Client: The target is a bacterial 4Fe-4S binding protein: MARIEIDKEFCKSCGLCVKECPKHIIQIGRTVNSKGYNVAEQTDESQCIGCKLCAIVCPDMAITVYK

The starting nanobody, numbered sequentially along its chain, is: QVQLVESGGGLVQAGGSLRLSCAASGNIYPYKVWGWYRQTPGSQRELVATIAYRDNRRAGNTNYVDSVKGRFTISGDNAKNTVYLQMSSLKPEDTAVYYCNLRAYDEYTDRIYDYWGQGTQVTVSS

This is the structural model for those sequences.
């Protein structure tokens, strides 16, 4: 079963992962990191297909996909 | 091993145009994202544009930062393992070293590879 983890300190709220997720299960959340950015989060792990698109499009390499 | 080589930088007057190219050597997995980034002295490298492919037979999905929308166009030619950045209506604030990035996913080994070019200088004079 696939899921993602976002390293909160590397995320800069760019939103590319939100835009690219084919299942539309990533959003900019309310957690704020030490640099003041709202950190992306996965809203529904059960729909994740493990495609890795969010990880490869993230300009800060903040996302790891677990399968 | 993939190597990325940028070309097309140079000096141009404000309002002018440049076309950057980035060619990859070697085999590139079809599931990939090309990116153009730029960096000025004393700042972190910043994203400019991306084009994402799920396979070589489909058109890429493009994204741009707000400061370049309508002025820059990213495009790819998968047959040539090449990505382009067409820059128009250039402004002095576009002056930077531009870097090509390629991220590729090998579905067999479940690995992501991250490749960077050496950079090409773009200078926009007023």
């Amino acid at each position: 079963m696939a899921r993602i983890e976002i390293d909160k300190e590397f995320c800069k709220s760019c939103g590319l992962c939100v835009k690219e997720c084919p299942k539309h299960i990533i959003q900019i959340g309310r957690t704020v990191n030490s640099k003041g950015y709202n950190v992306a989060e996965q809203t529904d792990e059960s729909q994740c297909i493990g495609c890795k698109l969010c990880a490869i499009v993230c300009p800060d390499m903040a996302i790891t996909v677990y399968k | 091993q993939v190597q990325l080589v940028e070309s097309g930088g140079g000096l141009v007057q404000a309002g002018g145009s440049l076309r950057l190219s980035c060619a990859a050597s070697g085999n590139i997995y079809p599931y990939k994202v090309w990116g153009w980034y730029r960096q000025t002295p004393g700042s972190q490298r910043e994203l400019v544009a991306t084009i994402a492919y799920r396979d070589n037979r489909r058109a890429g999905n493009t994204n741009y930062v707000d400061s370049v929308k309508g002025r820059f166009t990213i495009s790819g030619d998968n047959a040539k393992n090449t990505v382009y950045l067409q820059m128009s209506s250039l402004k002095p604030e576009d002056t930077a070293v531009y870097y090509c990035n390629l991220r590729a996913y090998d579905e067999y080994t479940d690995r992501i590879y991250d490749y960077w070019g050496q950079g090409t200088q773009v200078t926009v004079s007023s």

Consultant: All structures and binding outcomes here are computer predictions, not measurements.

Client: The first trial is p.Tyr105Lys in the binder's CDR3. The tyrosine packs on target Lys52 and hydrogen-bonds to target Lys67. Is predicted binding increased, decreased or unchanged?

Consultant: Greatly decreased, with no reliable bound arrangement. A positive charge placed beside two target lysines is probably repelled.

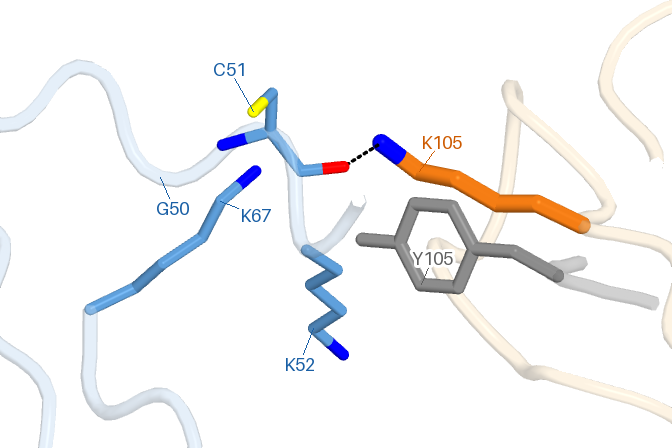
Close-up of p.Tyr105Lys with target Cys51, Lys52 and Lys67, showing the old side chain in gray, the new in orange and target residues in blue. The close-ups each come from a single predicted structure, whose polar contacts are dashed; a bond that most other predictions lack is treated as absent in the text.

Client: Take p.Tyr105Asp with p.Ala52His in CDR2, where the alanine grazes target Glu20 and Leu53. Is that a predicted upgrade over the current lead?

Consultant: No, a downgrade. Asp105 forms a salt bridge with target Lys52, and His52 hydrogen-bonds to Glu20. However, the bond from 105 to Lys67 goes, and binder Tyr31 loses target Cys51. Complementary charge apparently isn't enough, though neither replacement can be blamed individually.

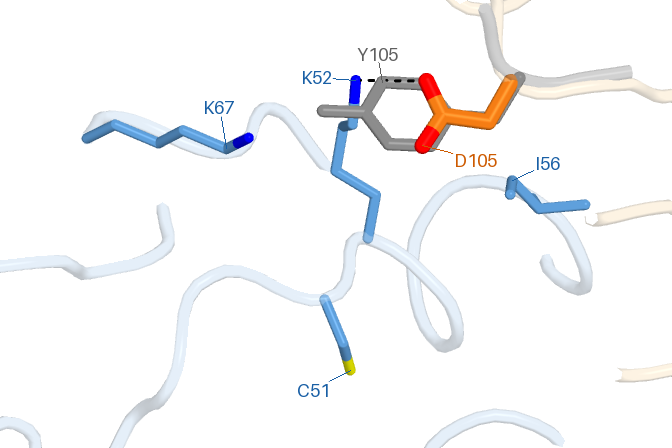
Close-up of p.Tyr105Asp with target Cys51, Lys52, Ile56 and Lys67.

Client: In CDR1, Tyr31 packs on target Cys51 and Leu53 and hydrogen-bonds to the Cys51 backbone. How does p.Tyr31His affect the modelled bound state?

Consultant: It is essentially unaltered. His31 only brushes target Ile56, but binder Arg54 gains contacts with Glu20 and Pro22, which may compensate. The starting design stays the current lead.

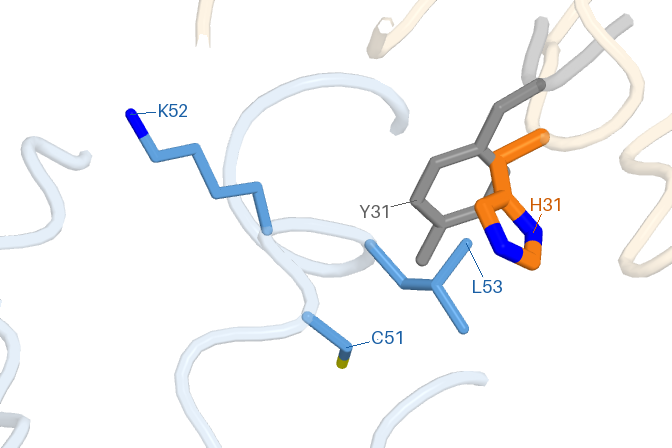
Close-up of p.Tyr31His with target Cys51, Lys52 and Leu53.

Client: Binder Val33 in CDR1 rests on target Ile56 and Val57, and Ile112 in CDR3 on Ile56. Does p.Val33Asp with p.Ile112Asp hurt predicted binding?

Consultant: Yes, badly, and no dependable complex emerges. Both put a carboxylate against a hydrophobic stretch of target helix, where shedding water is likely costly.

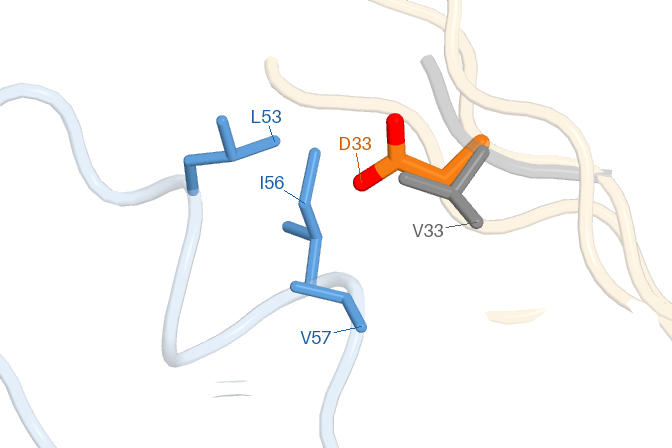
Close-up of p.Val33Asp laid onto the earlier design's pose, with target Leu53, Ile56 and Val57.

Client: Arg103 in CDR3 hydrogen-bonds to the backbone of target Ile56 and Cys58 and packs on Ile56 and Met61. Keep or toss p.Arg103Ala?

Consultant: Toss; predicted binding worsens sharply, and the binder's placement becomes uncertain. Alanine has neither arginine's reach nor its hydrogen-bond donors, so this single replacement probably removes an anchor.

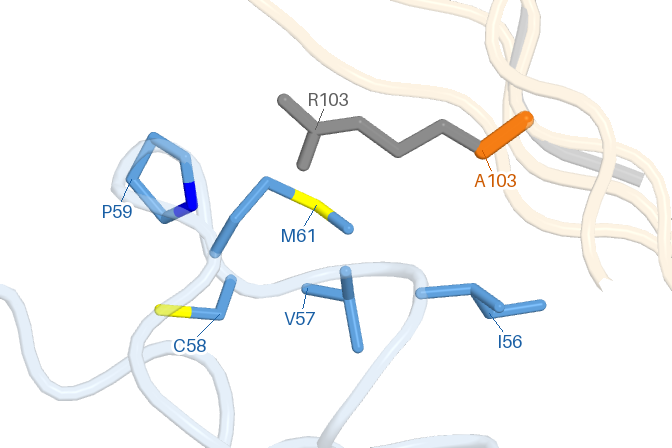
Close-up of p.Arg103Ala laid onto the earlier design's pose, with target Ile56, Cys58 and Met61.

Client: In CDR2, Thr50 only skims target Leu16, and Ala52 skims Glu20 and Leu53. How would you classify predicted binding with p.Thr50Met and p.Ala52Lys?

Consultant: About unchanged, so neither carries forward. Met50 packs on target Leu16 and Val57, and Lys52 of the binder forms a salt bridge with Glu20. Meanwhile, binder Asn61 loses its bond to Glu20, and Tyr31 loses Cys51. Gains and losses seem to cancel.

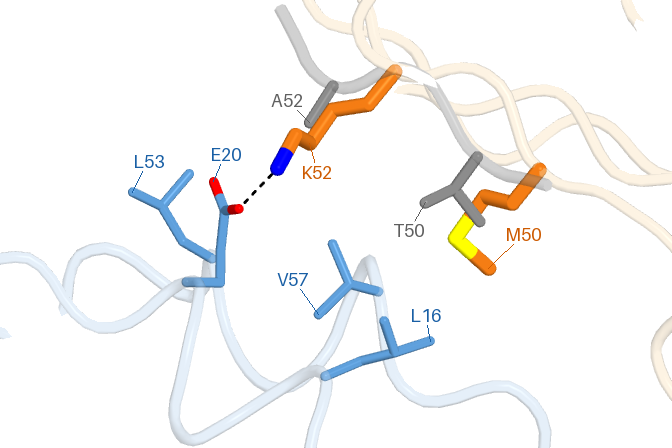
Close-up of p.Ala52Lys and p.Thr50Met with target Leu16, Glu20, Leu53 and Val57.

Client: Arg54 in CDR2 lightly touches target Pro22 and Leu53, while Tyr105 meets the two target lysines. Is p.Arg54Leu with p.Tyr105Gln an upgrade?

Consultant: No, a predicted downgrade. The modelled complex is too uncertain to show new contacts, so the cause remains open.

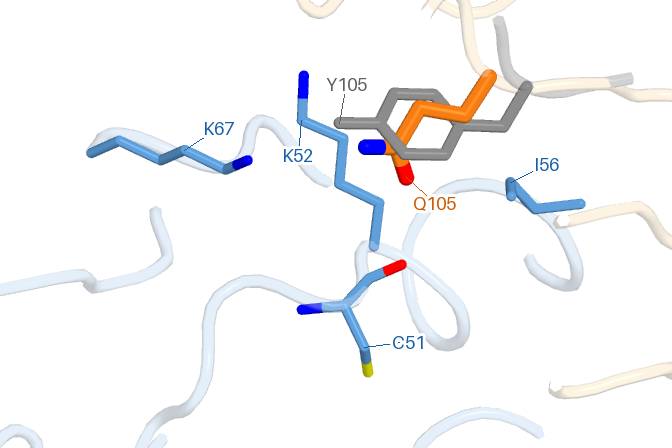
Close-up of p.Tyr105Gln with target Cys51, Lys52, Ile56 and Lys67.

Client: What happens to the bound state if p.Tyr105Met, at that same site, joins p.Asp114Gly in CDR3? The aspartate hardly reaches target Met61.

Consultant: It is predicted to be destabilised. Met105 still packs on target Lys52 but makes no bond to Lys67, and Gly114 has no lasting contact. Binder Leu47 also loses target Pro59. Glycine might loosen the loop, but the two effects can't be separated.

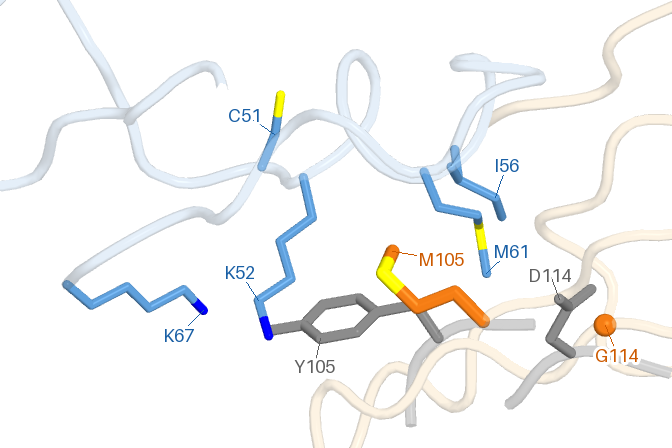
Close-up of p.Tyr105Met and p.Asp114Gly with target Lys52, Met61 and Lys67.

Client: Does p.Thr50Gln with p.Arg103Asn hurt binding? The threonine grazes target Leu16, and the arginine holds Ile56, Cys58 and Met61.

Consultant: Yes, it is expected to, and the model finds no convincing placement. Asparagine can donate hydrogen bonds but is probably too short to stand in for arginine. Gln50 may contribute too.

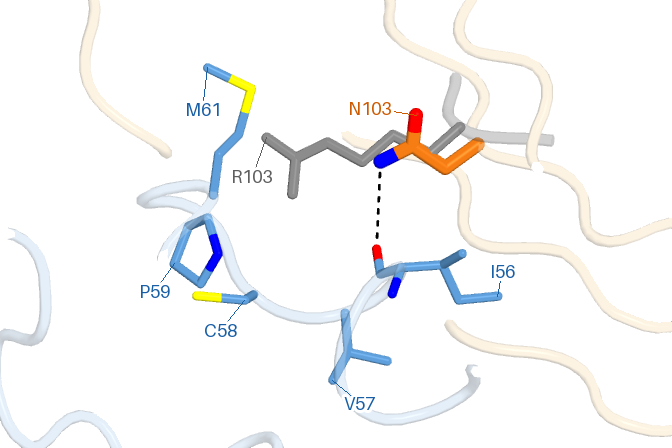
Close-up of p.Arg103Asn with target Ile56, Cys58 and Met61.

Client: Keep or toss p.Val33Tyr with p.Tyr105Phe? The valine sits on target Ile56 and Val57, and the tyrosine bonds to Lys67.

Consultant: Toss; predicted binding worsens, with no trustworthy pose. A large ring at 33 may crowd the target helix. Phenylalanine also lacks tyrosine's hydroxyl, but this pair can't show whether that matters.

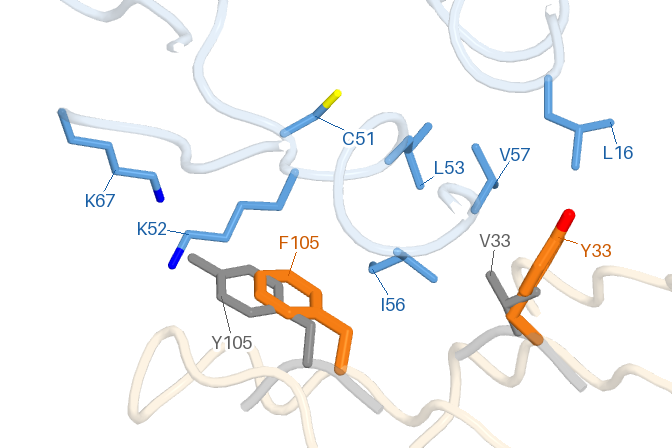
Close-up of p.Tyr105Phe and p.Val33Tyr with target Lys52, Ile56, Val57 and Lys67.

Client: Consider p.Arg54Glu with p.Arg103Lys. Arg54 brushes target Pro22 and Leu53, and Arg103 bonds to the target backbone. Does computed binding rise, fall or hold?

Consultant: It falls. Glu54 packs on target Leu53, and Lys103 keeps the packing on Ile56 and Met61 but loses the backbone bonds. That suggests arginine's branched, flat tip matters beyond its charge, although the charge reversal at 54 clouds the comparison.

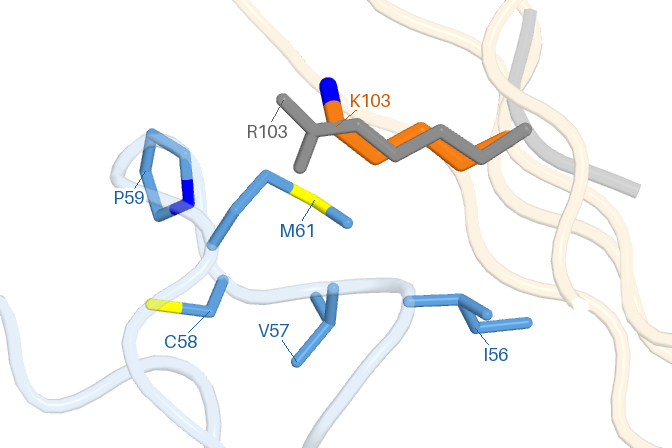
Close-up of p.Arg103Lys with target Ile56, Cys58 and Met61.

Client: Is p.Ala52Val with p.Ile112Thr an upgrade? The alanine just reaches target Glu20 and Leu53, and the isoleucine packs on Ile56.

Consultant: Yes, a predicted upgrade, and both enter the current lead. Val52 packs on target Glu20 and Leu53, Thr112 retains Ile56, and binder Arg54 gains a bond to the Glu20 backbone. Valine plausibly fills a small gap, but the credit belongs to the pair.

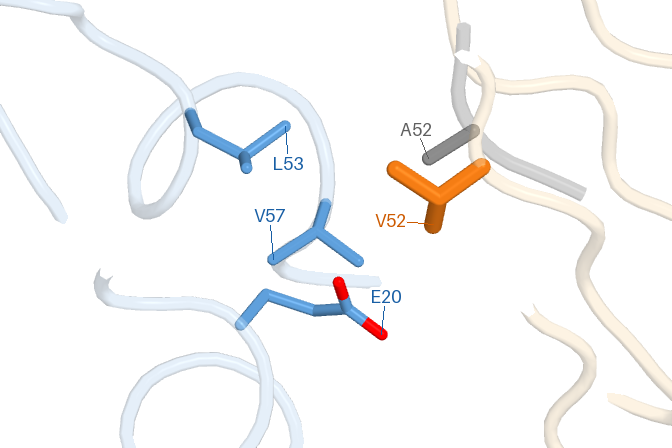
Close-up of p.Ala52Val with target Glu20, Leu53 and Val57.

Client: In this lead, Tyr105 packs on target Cys51 and Lys52 and bonds to Lys67. What is the impact of p.Tyr105Val on the bound state?

Consultant: It is stabilised in the prediction, so Val105 joins the current lead. It packs on target Ile56, which binder Thr112 releases, and Tyr31 gains a bond to the Leu53 backbone. The tyrosine's bond to Lys67 is therefore dispensable here. Compact shape may matter more than hydrophobicity alone, since methionine and phenylalanine fare worse, albeit with other replacements and in the starting design.

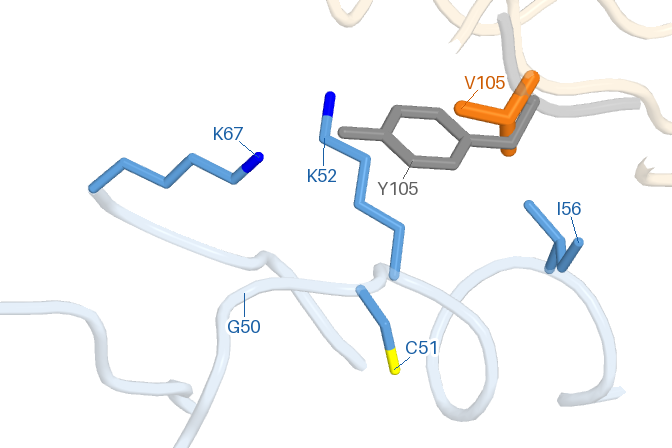
Close-up of p.Tyr105Val with target Cys51, Lys52, Ile56 and Lys67.

Client: Asp110 in CDR3 forms salt bridges with target Lys52 and Lys67, and Arg103 still bonds to the target backbone. Does p.Arg103Asn with p.Asp110Leu hurt?

Consultant: Yes, predicted binding drops steeply, leaving no credible complex. Leucine offers the lysines no polar side-chain partner, though losing the arginine could be enough by itself.

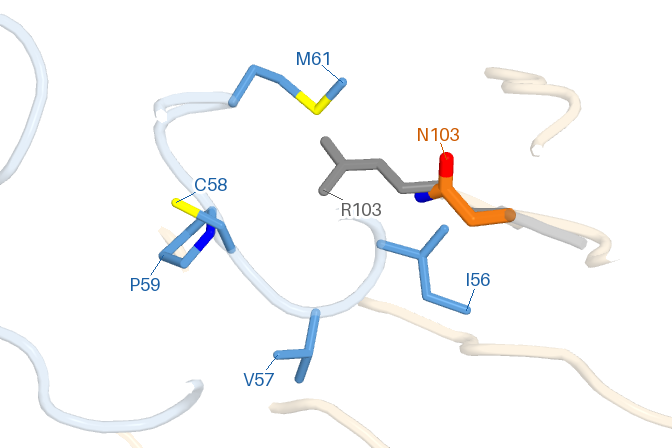
Close-up of p.Arg103Asn laid onto the earlier design's pose, with target Ile56, Cys58 and Met61.

Client: Tyr31 now bonds to the backbone of target Cys51 and Leu53 and packs on both and on Ile56. Asp110 has its salt bridges. Keep or toss p.Tyr31Arg with p.Asp110Ser?

Consultant: Keep; predicted binding improves, and both enter the current lead. Arg31 retains the bond to target Cys51 and the packing on Cys51 and Leu53. Ser110 hydrogen-bonds to Lys67 and preserves a backbone bond to Lys52. Elsewhere, binder Arg54 picks up Pro22 and Val105 picks up Lys52, while Val52 loses Leu53. The salt bridges appear unnecessary here, but the contacts don't clearly explain the gain.

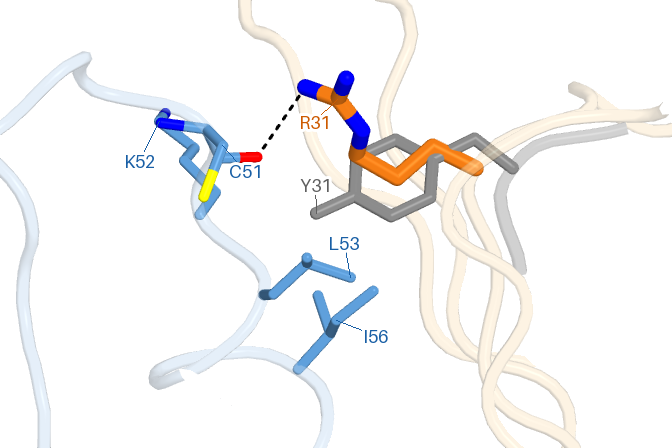
Close-up of p.Tyr31Arg with target Cys51, Lys52, Leu53 and Ile56.

Client: In CDR2, Thr50 now has no consistent target contact, and Tyr53 grazes target Leu53. How would you classify predicted binding with p.Thr50Ser and p.Tyr53Gln?

Consultant: Decreased. Ser50 brushes target Leu16, and Gln53 makes no stable contact. In the framework, Asn63 loses its packing on target Lys19, while Gln44 gains a bond to Lys12. These small shifts explain little; the original residues may support the loop's shape.

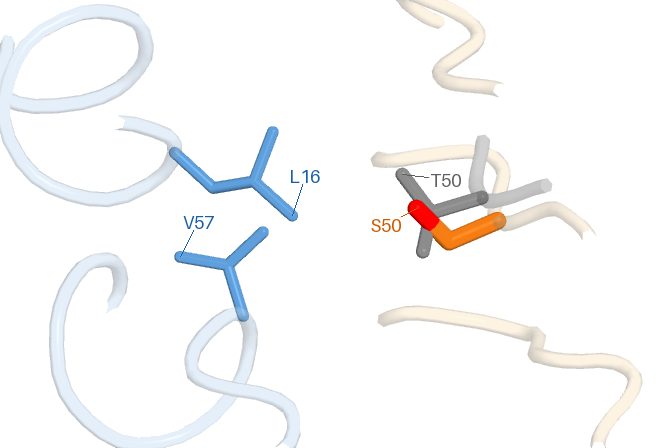
Close-up of p.Thr50Ser with target Leu16 and Val57.

Client: Arg103 now packs on target Ile56 and Met61 and bonds to the Cys58 backbone. Is p.Arg103Ala an upgrade over the current lead?

Consultant: No, a large predicted downgrade, again without a reliable pose. The gains elsewhere don't seem to make this anchor expendable.

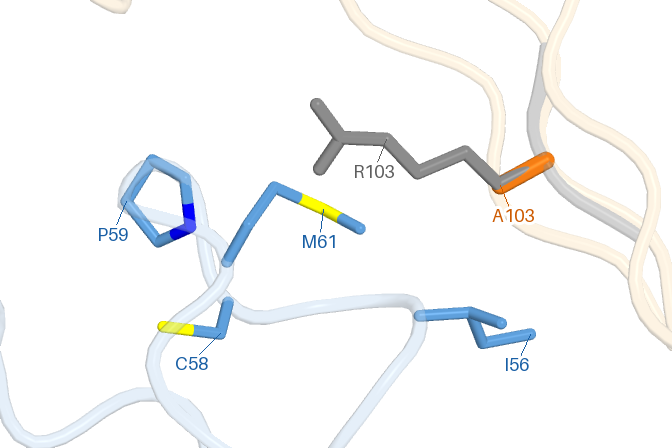
Close-up of p.Arg103Ala laid onto the earlier design's pose, with target Ile56, Cys58, Pro59 and Met61.

Client: Which design is best overall?

Consultant: The one carrying p.Tyr31Arg, p.Ala52Val, p.Tyr105Val, p.Asp110Ser and p.Ile112Thr. It is predicted to bind far better than the start, with a confidently modelled interface.

Its sequence is: QVQLVESGGGLVQAGGSLRLSCAASGNIYPRKVWGWYRQTPGSQRELVATIVYRDNRRAGNTNYVDSVKGRFTISGDNAKNTVYLQMSSLKPEDTAVYYCNLRAVDEYTSRTYDYWGQGTQVTVSS

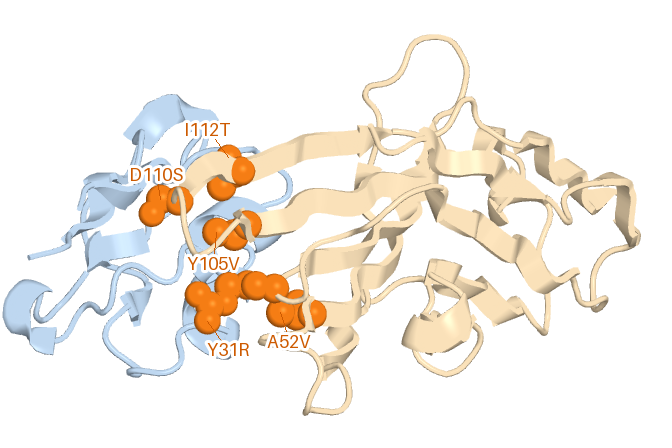
The whole final complex, with the target in pale blue, the binder in pale orange and side chains that differ from the start as orange spheres.

Client: What does this target want from a binder?

Consultant: The predictions most clearly favor arginine at binder position 103, packing on target Ile56 and Met61 and bonding to the Cys58 backbone. They also favor compact hydrophobic side chains: Val33 on target Ile56 and Val57, Val105 on Lys52 and Ile56, and Val52 against Glu20.

At the target's loops, they favor Arg31 reaching the Cys51 backbone together with a small polar Ser110 beside Lys52 and Lys67. The binder's framework also takes part, with Tyr37 and Leu47 on target Pro59, Asn61 bonding to Glu20, and Asn63 to Lys19 and Glu20, though no trial tests these.

The predictions disfavor replacing Arg103 or putting lysine at 105. On evidence from paired replacements only, they also disfavor aspartates against the hydrophobic helix, a bulky ring at 33, and trimming Thr50 and Tyr53. Adding a salt bridge does not by itself promise better predicted binding.